Substitutions in a minibinder designed against a DUF2147 domain-containing protein

The target was a DUF2147 domain-containing protein with the sequence: MMIKKMTLLLLLIGSFQMQSQTVFGKWKTIDDKTGQAKSIVEVYENSGKVYGEVIEIIDPSRRNRKCEKCEGLDKNKPVLGLVIIKGLKKEDDEYNGGKILDPETGNIYKCFIKLAGKDKLEVRGYMGFSLIGRSQTWIRVK

The starting binder was: QILKFNFPEEELEKYKVMLAELLAAMAKELKEKGAPDDSEEMKAYRKMKSDFEDFVEQFEKMKKQ

Co-folded model of the target and the binder:
Amino acid sequence: MMIKKMTLLLLLIGSFQMQSQTVFGKWKTIDDKTGQAKSIVEVYENSGKVYGEVIEIIDPSRRNRKCEKCEGLDKNKPVLGLVIIKGLKKEDDEYNGGKILDPETGNIYKCFIKLAGKDKLEVRGYMGFSLIGRSQTWIRVK
Amino acid sequence: QILKFNFPEEELEKYKVMLAELLAAMAKELKEKGAPDDSEEMKAYRKMKSDFEDFVEQFEKMKKQ
């Protein structure tokens, strides 16, 4: 009887310790110069691919802006609610093979994202080669 | 701005020249070695060439904005 109770307790403890960190969730985009959040992007999976959607814009004066320089289906869409990360797939410790849209310029880059710690997300946009690119660190919304 | 990806055009032009020269040197070396078309070296070369072509396409598109 005592051994069965200890086995059940150990299983319950193990269940509470089974938390994993993921790229999914809400992330603050950070202004490189001020260190302050500019927006919140939600990273989610749909049909085996990973997307990122602008769900909040911190500066009230920018909340009604549209993607005027975007092309195709994104042209003149509100930036609030815009899907800016499209079509990533998991490969080892990163999600890649997709694109990121810069709503300010309408430029589309190849993209990868990966965790850089439990509460930090590396987001890299690049041209052809990942070395020809720029990275940002986004901070998890807790 | 939510995202900002800034590359000076001068920097991108230097990368273009450097990578074109590297690819040409790689192609020459692989041909002189008689590397098989299905070798890992040839596969890596072709991937690098494809990525370079994508870079050039995106760079030219950016210059027209």

None of these binders was made or assayed; all structures and binding effects are computed predictions.

In round 1, the I2T+F7Y+D51H change was predicted to hurt binding, and the starting design remained the baseline. The variant could not be placed reliably on the target. In the baseline, the binder's N-terminal loop set Ile2 against target Thr29, Ser39 and Val54, and Phe7 against target Ile132, Gly133 and Arg134, while Asp51 in helix 2 met target Phe129. Making both loop residues more polar may have weakened their packing.

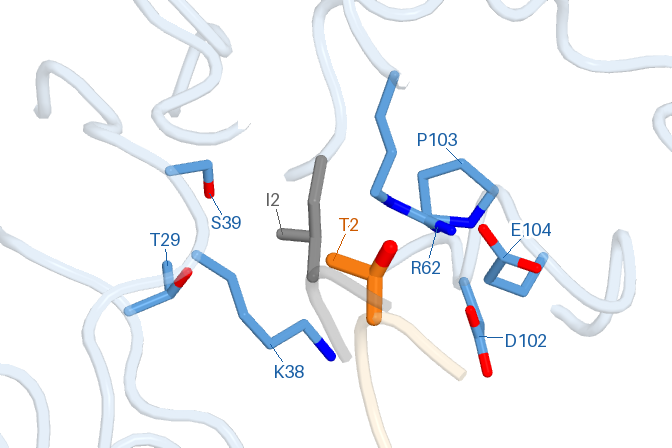
I2T near target Thr29, Ser39 and Pro103, with the old side chain gray, the new one orange and target residues blue. Only one of the repeated predictions is pictured each time, with dashes for its possible hydrogen bonds; the description keeps to bonds found in a majority of the models.

Against the baseline, Q1R+F52H+F55I (round 2) was predicted to give a much poorer binder, again without a dependable pose. Binder Gln1 had touched target Glu104. In helix 2, Phe52 and Phe55 had both rested on target Phe129, with Phe55 also reaching Met127 and Ile132. A polar histidine and a smaller isoleucine probably covered this hydrophobic patch less well.

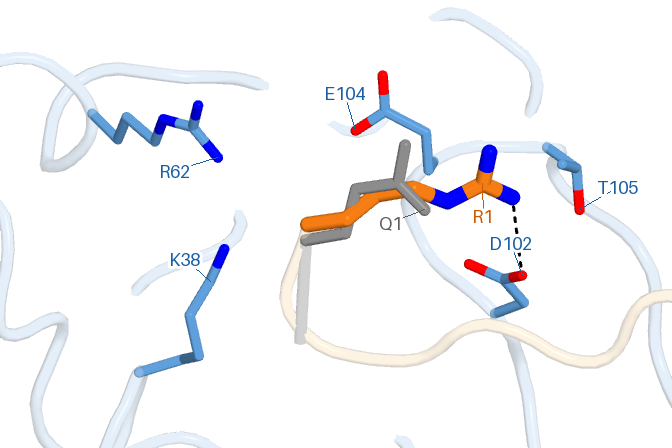
Q1R near target Lys38, Arg62 and Glu104.

With F52I+F59M in round 3, the modelled complex seemed more loosely bound, and the variant was dropped. Binder Ile52 still met target Phe129, and position 59 only grazed target Met127 before and after. Binder Met62 gained contact with Met127, but Phe55 lost Phe129, suggesting that the helix fitted the patch less closely with these aromatic rings removed.

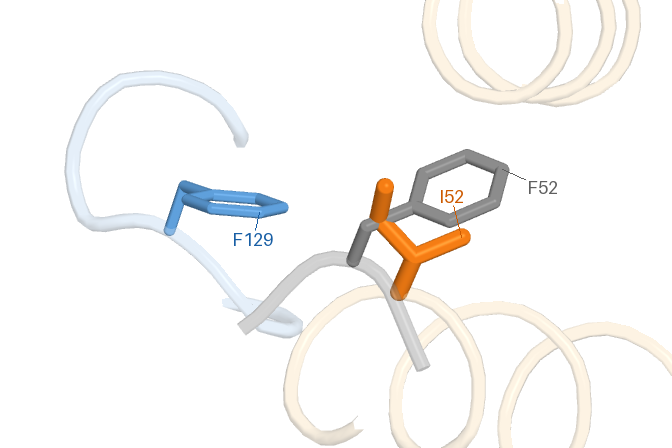
F52I beside target Phe129.

For K4H+D54E in round 4, the model expected binding to hold, and the baseline was kept. Binder position 4 stayed marginal, brushing target Gln136 and now Arg134. The longer Glu54 in helix 2 preserved the salt bridge to target Lys110 but gave up Asp54's packing and hydrogen bond with target Gly128. The charge pair may have mattered more than side-chain length.

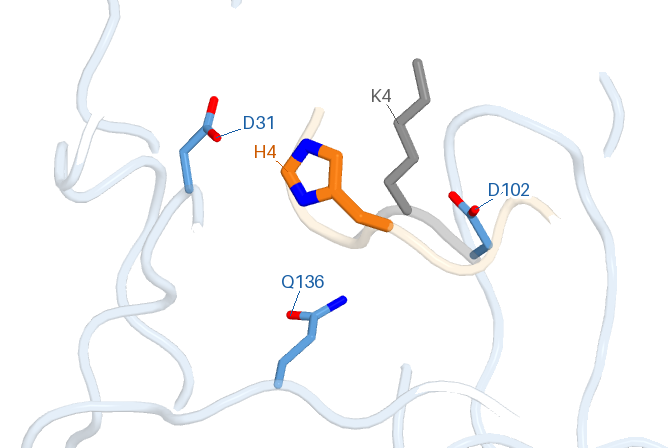
K4H near target Asp31, Asp102 and Gln136.

In round 5, L3Y+D51R was predicted to be favorable and became the baseline. Binder Leu3 had contacted target Ile84, Ile100, Asp102 and Trp138. Tyr3 instead lay against Ile100, Tyr109, Gly125 and Gln136, and hydrogen-bonded to the backbone of Gly125 and Arg134. Binder Phe5 shifted from target Ile100 and Arg134 to Tyr126, Met127 and Gly133, while Arg51 kept the contact with target Phe129. Tyrosine's combination of ring and hydroxyl may have helped, although neither substitution was tried alone.

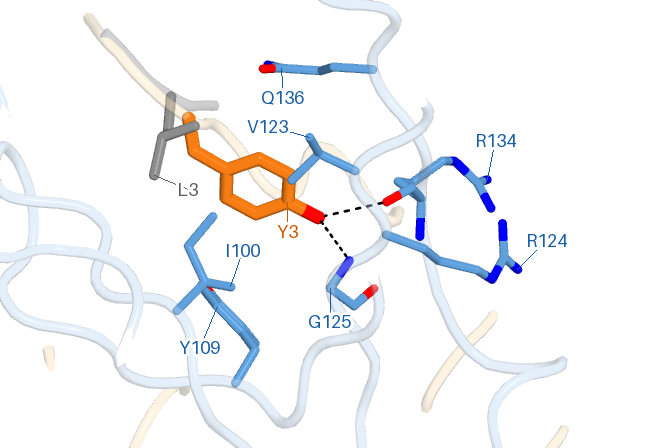
L3Y among target Ile100, Tyr109, Gly125, Arg134 and Gln136.

The Q1K+M48L change in round 6 was predicted to weaken binding and was discarded. Binder Lys1 still touched target Glu104 but lacked the backbone hydrogen bond that Gln1 made to target Lys38. Position 48 in helix 2 only skimmed target Phe129 with either residue. The lost bond was the one visible cost, and only a tentative explanation.

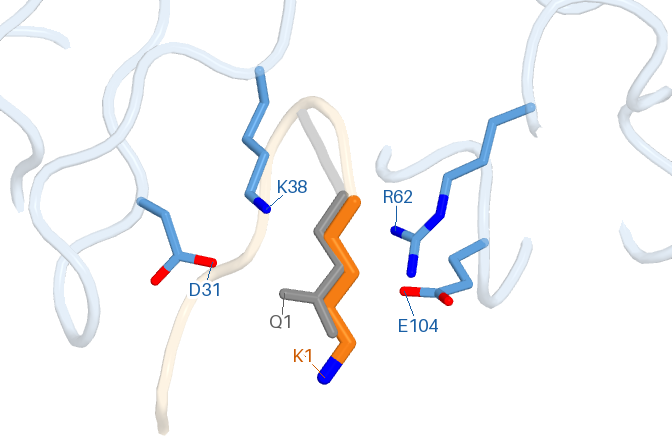
Q1K near target Lys38, Arg62 and Glu104.

Against the baseline, Y3L+R51L (round 7) was predicted to yield a poorer binder and was not kept. Binder Leu3 contacted target Ile100, Asp102 and Pro103 but could not replace the tyrosine's hydrogen bonds. Phe5 moved back to target Ile100, leaving Tyr126, Met127 and Gly133. Binder Leu51 met target Phe129 as arginine had, so a purely hydrophobic residue brought no evident gain there.

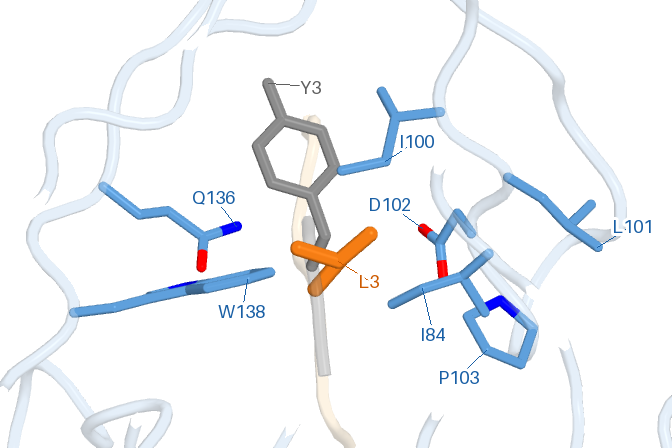
Y3L near target Ile100, Asp102 and Pro103.

With I2V+F55A in round 8, the predicted complex appeared far more loosely bound, and the baseline stood. Binder Val2 kept target Val54 and added Ile84, whereas Ala55 kept target Met127 but lost Ile132. Binder Tyr3 slipped from target Tyr109 and Gly125, and Arg51 approached the like-charged target Lys110. Removing the Phe55 ring probably left a gap that new polar contacts, including a salt bridge from binder Glu11 to target Arg134, did not offset.

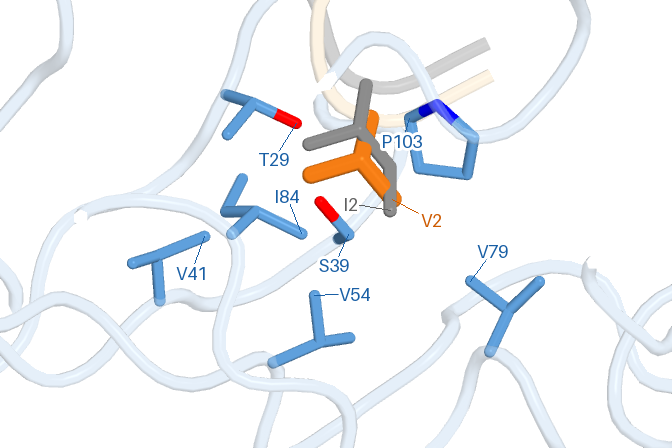
I2V near target Val54, Val79 and Ile84.

For Y3L+R46E+Q58L in round 9, the model expected binding to rise, and this variant became the baseline. In helix 2, Gln58 had touched target Met127 and hydrogen-bonded to the backbone of Ile108 and Gly128; Leu58 instead nestled against Asn107, Tyr109 and Met127. Binder Phe7 also reached Met127. Leu3 made only glancing contacts, and position 46 had no consistent partner before or after. Broader nonpolar packing at position 58 was a plausible cause, and Tyr3 was evidently dispensable in this combination.

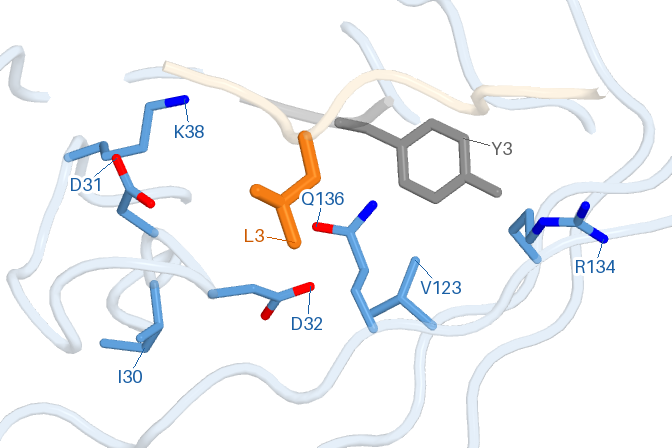
Y3L near target Asp31, Lys38, Arg134 and Gln136.

In round 10, F5Y+F7S+M62L was predicted to be strongly unfavorable and was rejected; no reliable binding position emerged. Binder Phe5 had lain against target Ile100, Tyr109, Gly125 and Arg134, Phe7 against Met127, Ile132, Gly133 and Arg134, and Met62 against Met127. Small glycines in the target can leave room for flat rings, so adding a hydroxyl to one ring and removing the other may have spoiled the fit.

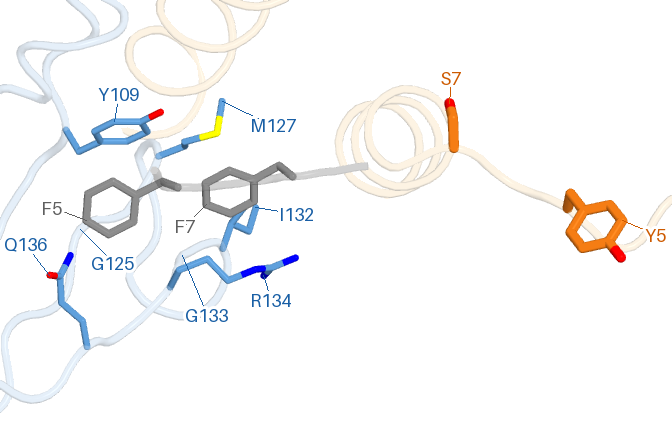
F5Y and F7S laid onto the baseline's pose, near target Tyr109, Gly125, Met127 and Arg134.

The R51N+M62F change in round 11 was predicted to impair binding and was set aside. Binder Asn51 kept target Gly128 and Phe129 and added a hydrogen bond to Lys110. Binder Phe62 extended from target Met127 to Asn107 and Tyr109, but Leu58 lost Asn107, Phe5 lost Ile100 and Ile2 lost Thr29. The bulkier ring may have displaced Leu58, so that the new contacts came at the expense of existing ones.

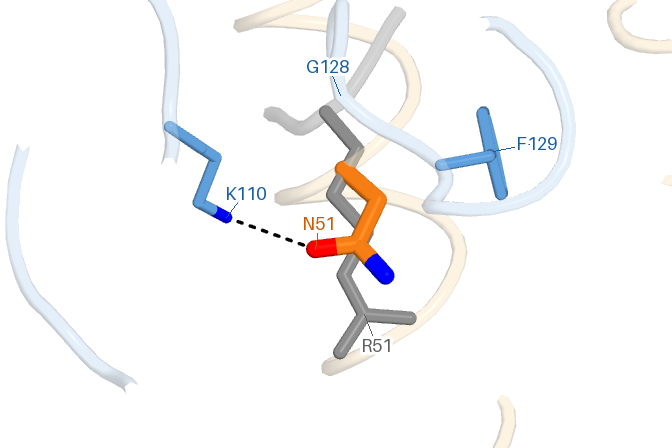
R51N beside target Lys110, Gly128 and Phe129.

Against the baseline, F5S+F7Y+F52L (round 12) was predicted to leave a far weaker binder, whose placement was uncertain, and it was dropped. The substitutions removed the binder's Phe5 ring from target Tyr109 and Gly125, added a hydroxyl to Phe7 beside target Met127 and Ile132, and shrank the residue facing target Phe129. Loop and helix packing may both have suffered.

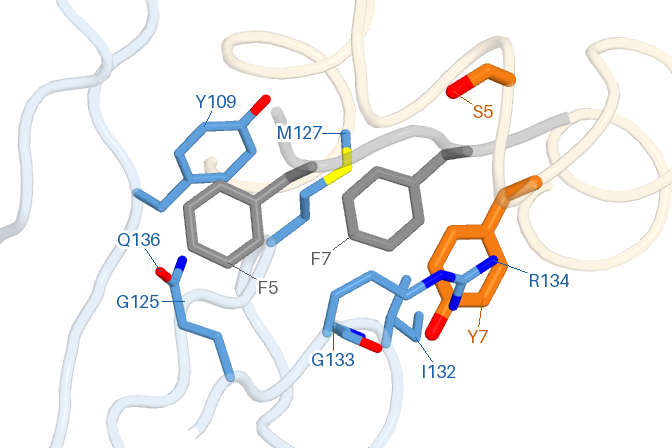
F7Y and F5S laid onto the baseline's pose, near target Tyr109, Gly125, Ile132 and Arg134.

With L3E+F52S in round 13, the modelled complex seemed much less tightly bound, so the baseline was retained. Binder Glu3 made only faint contacts, one with the like-charged target Asp102. Ser52 still touched target Phe129 but offered little nonpolar surface to its ring. Binder Ile2 also lost target Thr29, and Phe7 lost Ile132. Both substitutions traded hydrophobic for polar side chains, a likely source of the decline.

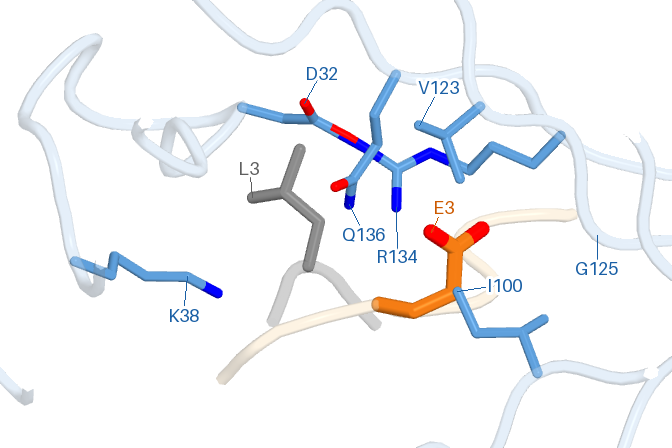
L3E near target Ile100, Arg134 and Gln136.

For Q1D+F59L in round 14, the model expected binding to fall, and the variant was not adopted. Where binder Gln1 had only brushed target Lys38, Asp1 formed a backbone hydrogen bond to it and a salt bridge to target Arg62, but also sat close to the acidic Glu104. Position 59 stayed peripheral, and binder Ile2 lost target Thr29. The mixed charges around position 1 may have suited neither acidic nor basic residues.

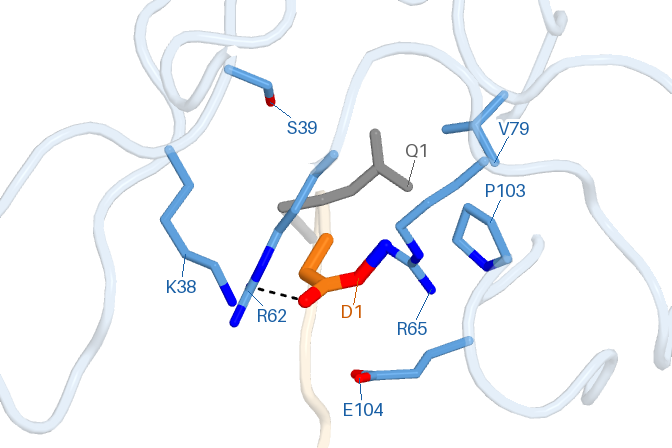
Q1D among target Lys38, Arg62 and Glu104.

In round 15, K4G+K14E was predicted to be favorable and was carried forward as the baseline. Binder position 4 remained marginal, and position 14 in helix 1 had no consistent partner with either residue. Binder Leu3 gained a backbone hydrogen bond to target Gln136, Phe5 reached Gln136, and Phe7 reached Tyr109, while their Ile100 (Phe5) and Ile132 (Phe7) contacts lapsed. Glycine's flexibility may have let the loop resettle, though a contribution from the charge change could not be excluded.

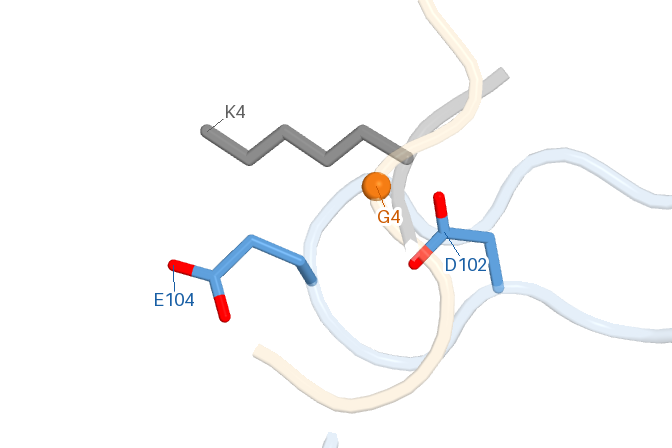
K4G near target Asp102 and Glu104.

The L58N+Q65S change in round 16 was predicted to hurt binding severely and was rejected. Binder Asn58 kept target Met127 but lost Asn107 and Tyr109, and binder Met62 left Met127. At the binder's C-terminus, Ser65 retained the hydrogen bond to target Asn107 but not the one to the Thr105 backbone. As in round 9, the result was consistent with a preference for a nonpolar residue at position 58.

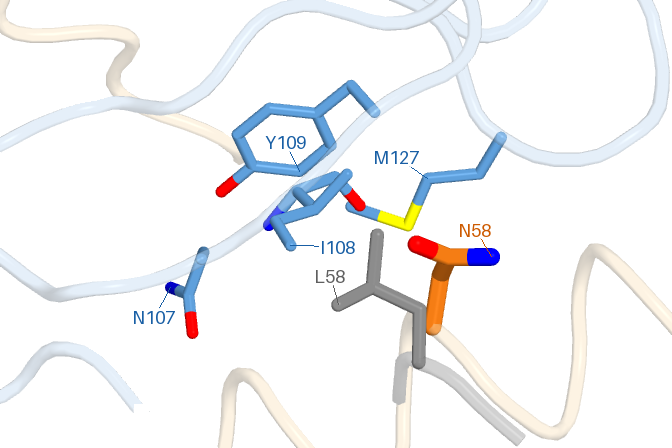
L58N beside target Asn107, Tyr109 and Met127.

Against the baseline, L12M+K61E (round 17) was predicted to produce a much poorer binder and was discarded. In helix 1, Met12 touched target Ile132, whereas Leu12 had touched Met127. In helix 2, Lys61 had formed a salt bridge with target Glu71; Glu61 put a like charge there instead, and binder Leu58 lost target Asn107. Turning attraction into repulsion was the most evident explanation.

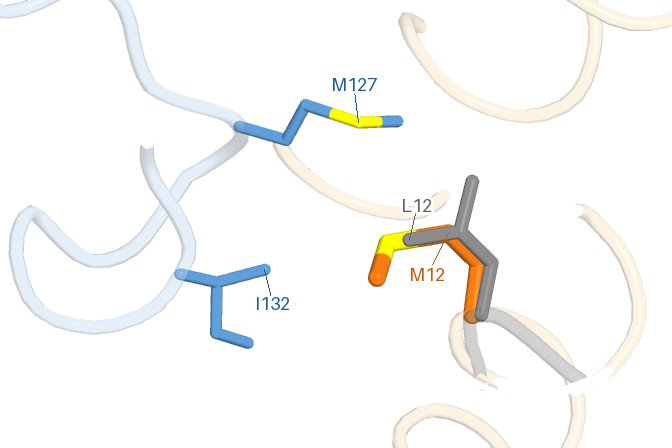
L12M beside target Met127 and Ile132.

With F5G+L12F in round 18, the complex seemed far looser in the prediction, with no trustworthy pose, and the baseline stood. Glycine removed the binder ring that had lain against target Tyr109, Gly125, Arg134 and Gln136, probably leaving that site empty. The larger Phe12 may also have crowded the space that binder Leu12 occupied beside target Met127.

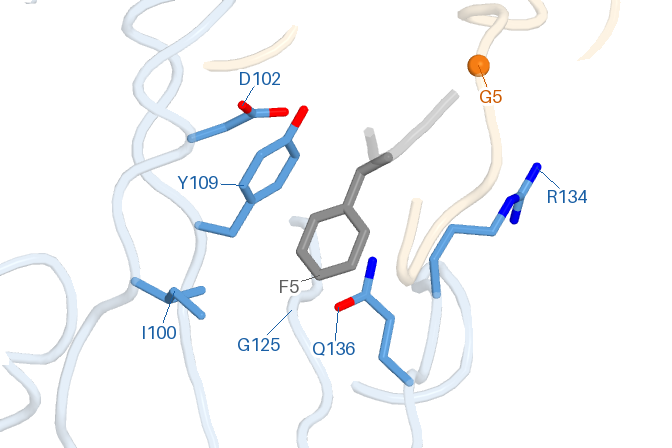
F5G laid onto the baseline's pose, near target Tyr109, Gly125, Arg134 and Gln136.

For E11K+F55Y in round 19, the model expected binding to fall sharply, and the variant was dropped. Glu11 in the binder's helix 1 had formed a salt bridge with target Arg134, whereas Lys11 found no consistent partner. Binder Tyr55 kept the contacts with target Met127 and Ile132 but brought a hydroxyl to a hydrophobic surface. Either effect could have contributed.

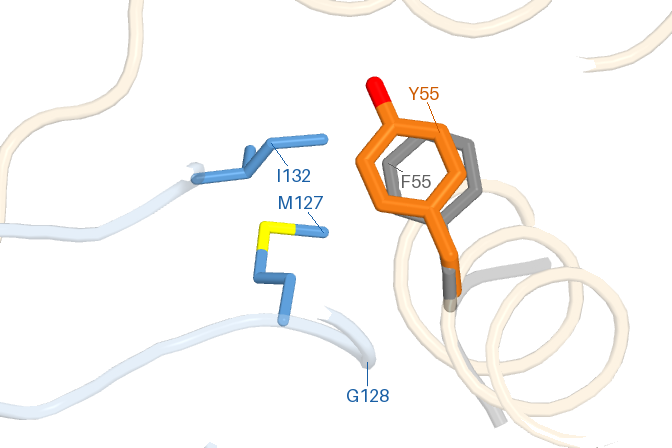
F55Y beside target Met127, Gly128 and Ile132.

The best design came from round 15 and differed from the start by K4G+K14E+R46E+D51R+Q58L, with position 3 back to leucine. It was predicted to bind far better than the starting design, through a confidently modelled interface.

Its sequence was: QILGFNFPEEELEEYKVMLAELLAAMAKELKEKGAPDDSEEMKAYEKMKSRFEDFVELFEKMKKQ

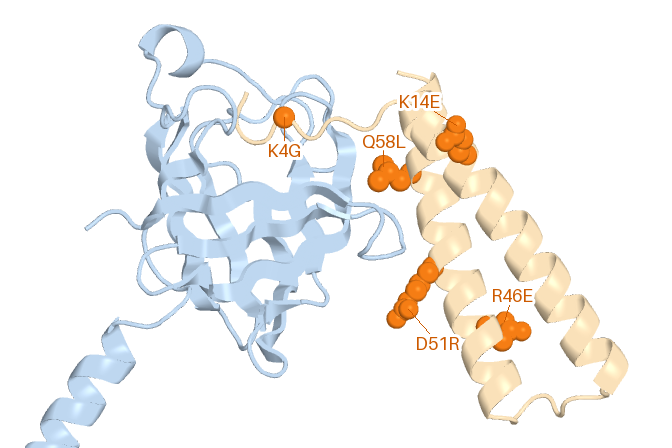
The final complex, with the target pale blue, the binder pale orange and side chains that differ from the start as orange spheres.

Overall, the predictions favored a binder that laid an N-terminal loop along the target's strands and covered its Met127, Phe129 and Ile132 with hydrophobic helix residues, although substitutions were always combined and individual roles remained inferences. In the loop, they favored Phe5 and Phe7 against target Tyr109, Gly125, Gly133 and Arg134, flanked by Ile2, leucine or tyrosine at position 3, and a flexible Gly4. In the helices, they favored Phe52 on target Phe129, Phe55 on Met127 and Ile132, Leu12 and Met62 on Met127, and Leu58 against Asn107, Tyr109 and Met127. Around this core, they favored complementary charges: binder Glu11 for target Arg134, an acidic residue at binder position 54 for target Lys110, and binder Lys61 for target Glu71, with binder Gln65 hydrogen-bonding to target Thr105 and Asn107. The changes to avoid, by these predictions, were replacing Phe5, Phe7, Phe52 or Phe55, making position 58 polar, reversing the charge at position 11 or 61, and placing a charged side chain at position 1.